Refining a minibinder against a Cupriavidus YbjN domain protein

The target, a YbjN domain-containing protein from Cupriavidus: MNDAPINTTAINATLDDTNSVNEAQAAETPEVISSIDANGLAEAIRAAGCAVTPIERDNQIQLHSAGHGVGFQVVWGNAVEAGVYADFTLSCALRVAGGEIPSAVFQGWHRSKRFARLAAHGELIVLEMDVTLFGGITRGHLESTLRLWVMMVGEFLLYLRSAAAEGEKAPGTAVAG

The starting binder, 63 residues long: NDELRKLHKKYAKEAFKAFQDPSVSEEDKRKQDELLLKVGVELYKDDPDDEDFFAYFIEELFQ

The site spans a target helix bearing L157, L158 and R161, a loop around H68 and G69, and strands that include T53, H64 and R95. Binder helix 1 faces the target helix, helix 2 crosses the loop and nearby strands, and a binder loop runs alongside target R95 into helix 3. All structures and binding outcomes here come from computation, and none has been measured.

Each mutant is built on the best design so far, the incumbent, and compared with it. Edits always name binder residues.

The first mutant carries A15V in helix 1, where alanine just grazes target H68 and G69. Following A15V, predicted binding is greatly reduced. Valine rests against G69, but its branched side chain may be too bulky so near the loop, and it suits a helix less well. Alanine stays.

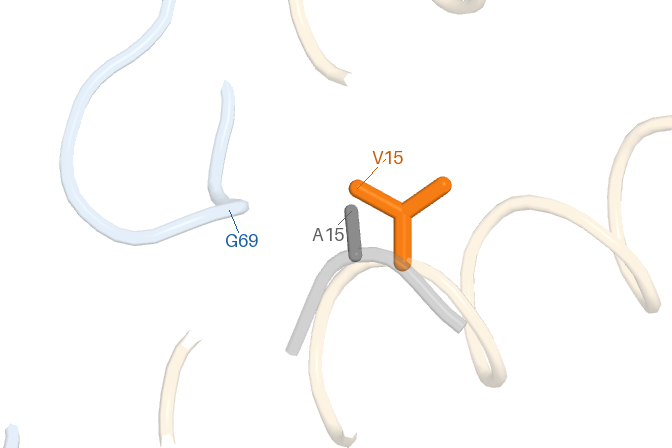
A15V beside target G69, with the old binder laid onto the new pose; in close-ups the old side chain is gray, the new one orange and the target's residues blue. Throughout, dashed lines are the polar contacts of just the one model drawn; the description keeps to bonds found in a majority of the models.

E59K reverses a charge in helix 3, where glutamate only brushes target A97. The variant's predicted affinity is higher than the incumbent's. Lysine makes no lasting contact with the target, so contacts do not explain the gain; shedding a negative charge from an acidic stretch of the binder may help. E59K becomes the incumbent.

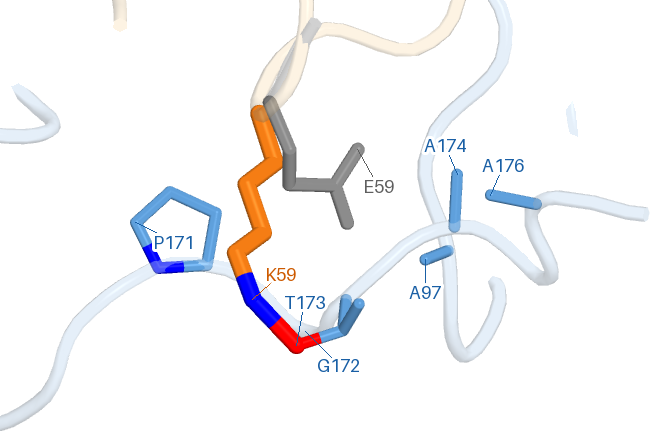
E59K with target A97 and P171 to A174.

F19I, F54N and A55L come together. F19 lies against target H68, G154 and L158; in the binder loop, F54 meets target H64 and A55 skims target A93, R95 and L124. Modelled in complex, this variant is seemingly a much weaker binder. I19 trades G154 for L157, N54 moves to G71, and L55 leans on R95. Losing aromatic surface is a plausible cause, but no single edit can be blamed, and none is kept.

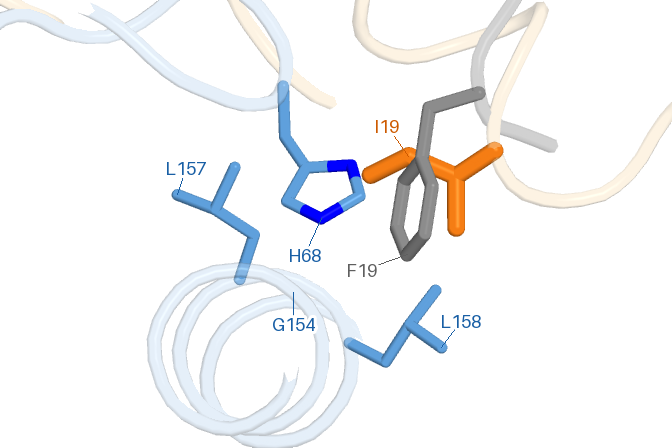
F19I among target H68, G154, L157 and L158.

K59S replaces the new lysine, which has no settled target partner. Predicted binding is essentially unaltered. Serine finds no partner either, suggesting that the earlier gain came from removing glutamate more than from adding a positive charge. K59 stays.

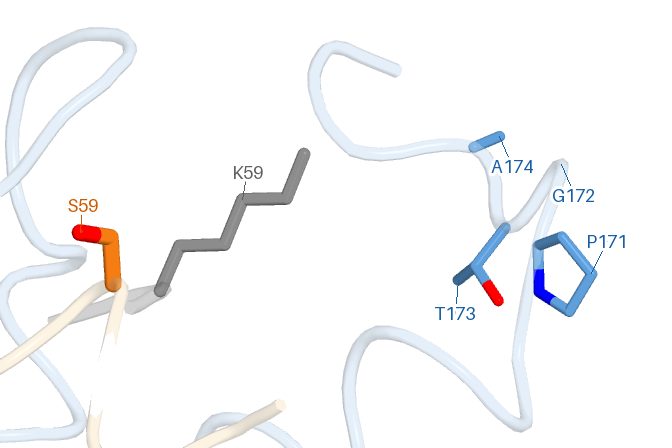
K59S with target P171 to A174.

R30I changes a helix 2 arginine that rests on target G49. The computed affinity is lower than the incumbent's. Isoleucine still touches G49, so the contacts leave the loss unexplained, though a flexible, polar side chain may suit this spot better. The edit is dropped.

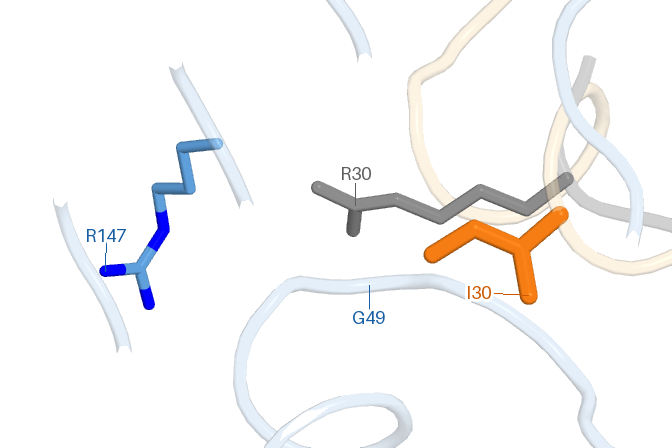
R30I with target G49 and R147.

L61V shortens a helix 3 leucine in light contact with target G69, V70 and L157. In the model, this variant appears to be a weaker binder. Valine loses those contacts and only grazes R161. Leucine probably fills the space beside these nonpolar groups better, and it is retained.

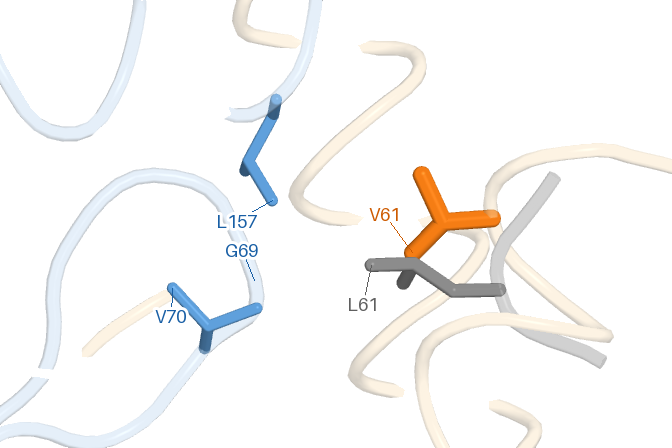
L61V with target G69, V70 and L157.

I58L and E60M both fall in helix 3. I58 sits against target L94 and shares a backbone hydrogen bond with target R95, while E60 has no regular partner. With the pair, predicted binding is reduced. L58 keeps L94 and reaches L160, but the backbone bond disappears, and M60 remains unengaged. That lost bond may be the cost, although the edits are not separated. Neither is kept.

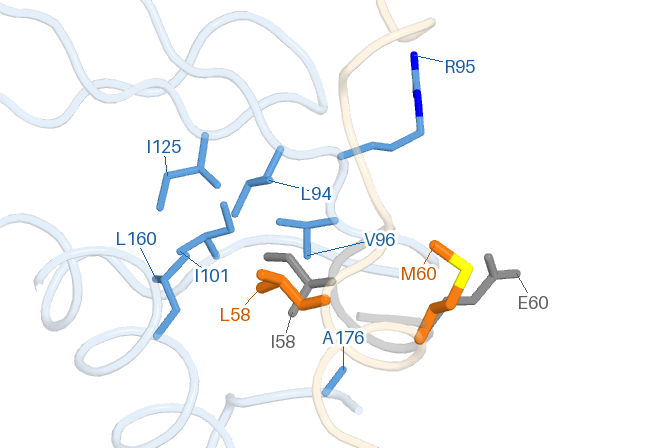
I58L and E60M with target L94, R95, V96 and L160.

The next mutant combines A12Q, F57R and E60D. A12 brushes target G69, F57 lies on target R95, and E60 makes no stable contact. Its affinity is predicted to exceed the incumbent's. Q12 grazes G69 and V70, D60 stays free, and binder R57 lies against R95 despite their like charges. Binder L61 also settles onto target V70. Snugger packing may help, but the credit cannot be divided. All three edits enter the incumbent.

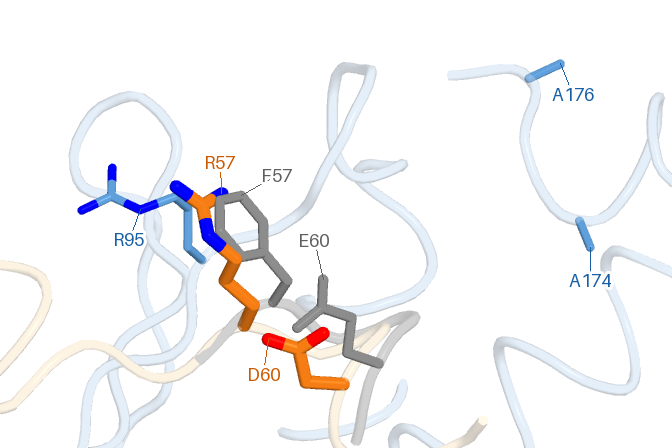
F57R and E60D with target R95, A174 and A176.

Q20G and F62L alter two residues facing the target helix: Q20 hydrogen-bonds to target R161, and F62 rests on target L160 and R161. As modelled, the variant is a far weaker binder. G20 has no lasting contact, and L62 keeps only R161. Glycine both forfeits the hydrogen bond and tends to destabilize helices, though the smaller leucine could contribute too. Both edits are discarded.

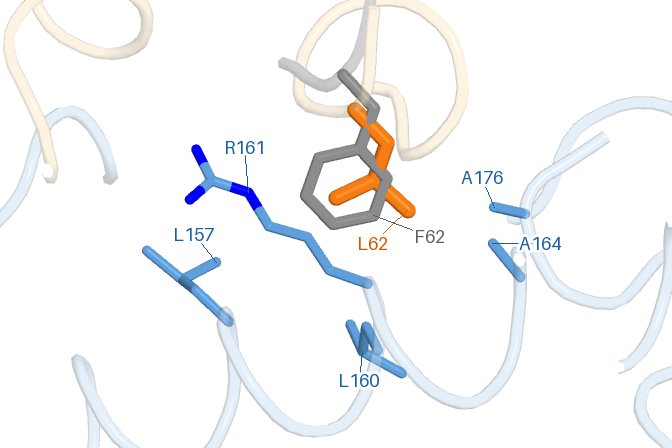
F62L with target L157, L160, R161 and A164.

F62L now appears with Q12S, which replaces a glutamine skimming target G69 and V70. After these edits, computed binding is about the same. S12 hydrogen-bonds to the G69 backbone, and L62 again loses L160. This points to Q20G as the likelier cause of the previous loss, unless serine is compensating for leucine here. The incumbent stands.

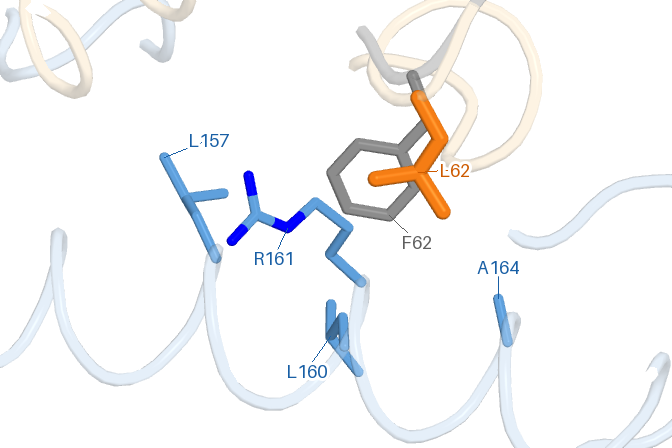
F62L, from the mutant with Q12S, near target L160 and R161.

V41I enlarges a helix 2 valine that touches target T53. The predicted affinity roughly matches the incumbent's. Isoleucine also reaches target I55, and binder Y44 gains a hydrogen bond to target R57. There seems to be room for the larger side chain but little reward, so V41 remains.

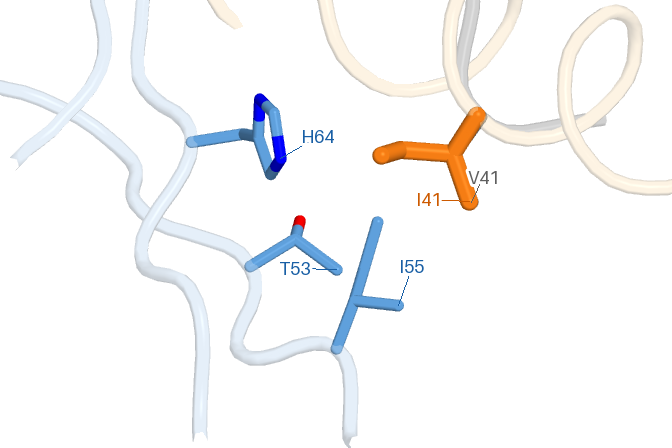
V41I with target T53, I55 and H64.

Q12D and F54Y change the glutamine near target G69 and V70 and the phenylalanine against target H64. The modelled variant looks like a much weaker binder. Y54 hydrogen-bonds to H64 and reaches Q73, while D12 only brushes G69. Elsewhere, binder Q20 loses its bond to target R161, and binder Y56 leaves target G71. Either edit may have shifted the fit, and neither is kept.

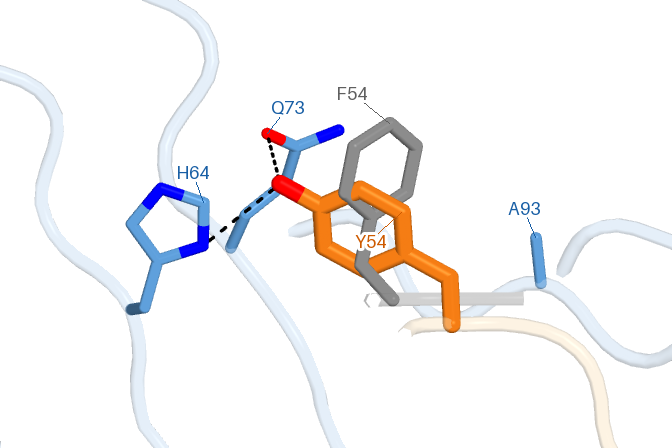
F54Y with target H64, Q73 and A93.

Q20R, on its own, replaces the glutamine bonded to target R161. Following Q20R, predicted binding drops sharply. Arginine lies along L158 and R161, exchanging a hydrogen bond for a close approach of positive charges. That seems a poor exchange in this background, and the incumbent is unchanged.

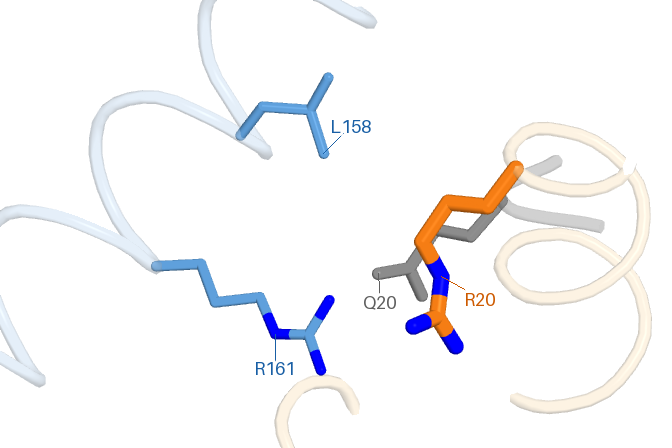
Q20R beside target L158 and R161.

F19R and R30W replace the ring against target H68, G154 and L158 and the arginine on target G49. The computed affinity is far below the incumbent's. W30 touches G49 and bonds to its backbone, but R19 retains only H68, and binder D33 loses its bond to the target G69 backbone. A charged residue probably suits the nonpolar patch at G154 and L158 badly, though W30 may share the blame. Both are dropped.

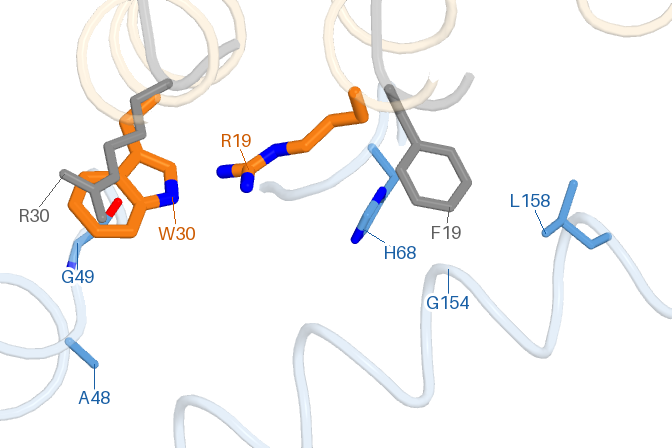
F19R and R30W with target G49, H68, G154 and L158.

F16Q removes a helix 1 ring that lies on target L157 and R161. In the modelled complex, the variant is seemingly a far weaker binder. Glutamine bonds to the H68 backbone instead, and binder Q20 loses its bond to R161. The new polar contact apparently cannot replace the ring's hydrophobic packing. F16 stays.

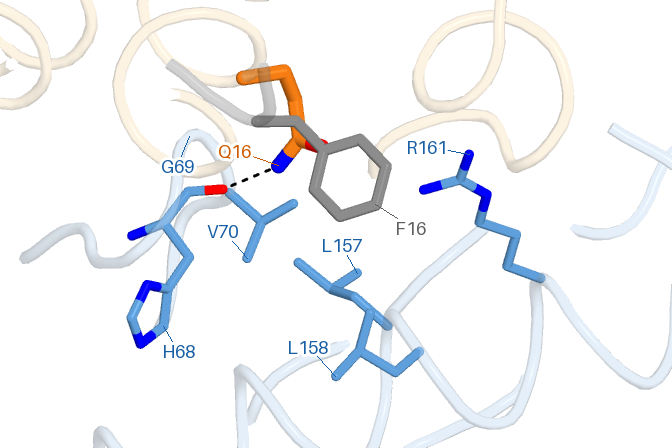
F16Q with target H68, L157 and R161.

Q20R is now paired with D33N. Q20 bonds to target R161, while D33, in helix 2, rests on target A66 and G67 and hydrogen-bonds to the backbone of H68 and G69. With both edits, predicted binding is enhanced. R20 sits as it did alone, and N33 preserves the aspartate's contacts, so contacts do not explain the reversal. Since Q20R alone fares badly, D33N makes the difference in this background, perhaps because a neutral amide is easier to bury against the loop. D33N is not tested alone, and the pair joins the incumbent.

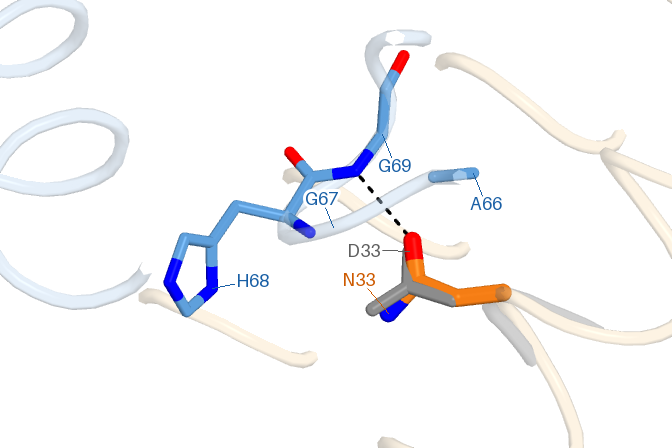
D33N against target A66, G67, H68 and G69.

F19N and F62L remove the rings that meet target H68, G154 and L158 and target L160 and R161, respectively. The predicted affinity is much lower than the incumbent's. N19 holds only H68, L62 trades L160 for A164, and binder N33 loses its bond to the H68 backbone. Because F62L was tolerated alongside Q12S, F19N is the likelier cause. Neither is kept.

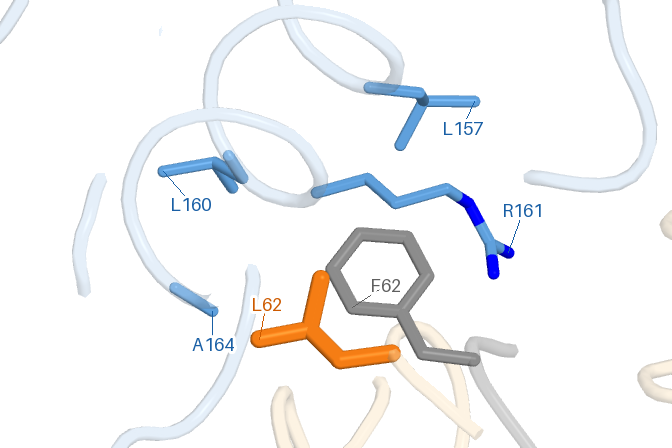
F62L, from the mutant with F19N, near target L160, R161 and A164.

F19N also appears with G40M and V41I. F19 covers target H68, G154 and L158, G40 has no consistent contact, and V41 touches target T53. Modelled with the target, this variant is a far weaker binder. M40 reaches G71 and I41 adds I55, but N19 again keeps only H68, and binder E51 loses its salt bridge to target R95. V41I was neutral earlier, so suspicion falls on F19N, with G40M not excluded. The incumbent stands.

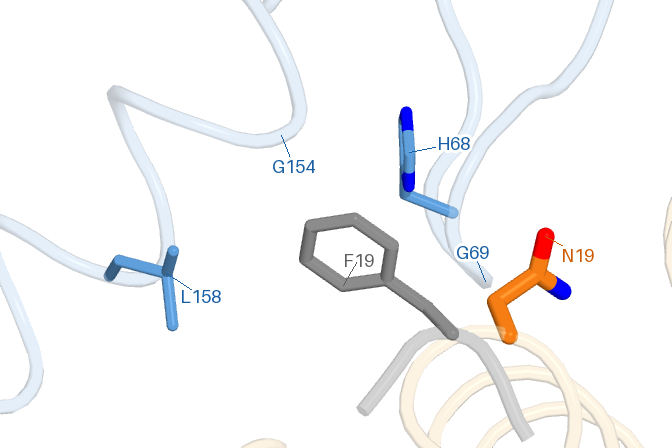
F19N with target H68, G69, G154 and L158.

The best design overall carries A12Q, Q20R, D33N, F57R, E59K and E60D. It is predicted to bind far better than the starting binder, and its interface is modelled with confidence.

Its sequence is: NDELRKLHKKYQKEAFKAFRDPSVSEEDKRKQNELLLKVGVELYKDDPDDEDFFAYRIKDLFQ

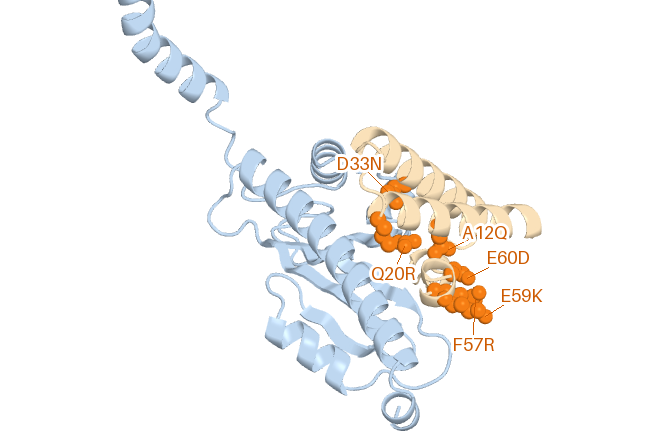
The final complex, with the target pale blue, the binder pale orange and the side chains that differ from the start as orange spheres.

Against this target, the predictions favor aromatic side chains at binder positions 16 and 19, covering target L157 and R161 and the patch at H68, G154 and L158. Every mutant lacking either ring fares much worse, although F19 is never changed alone. They also favor asparagine at 33, bonding to the backbone of the target loop, and arginine at 20 only in its company. Small alanine suits position 15, arginine suits 30 and leucine suits 61, while 41 accepts valine or isoleucine and 62 may tolerate leucine.

Along the target strands, the favored design keeps L37 against target A51, V52, H64 and S65, and backbone hydrogen bonds from Y56 and I58 to target R95. Binder E51 and D52 form salt bridges with target R95, and binder D49 with target R57, though these pairings are not tested directly. The predictions argue against glutamate at 59, valine at 15 or 61, and giving up aromatic packing for polar contacts, since an added hydrogen bond does not by itself signal a better binder.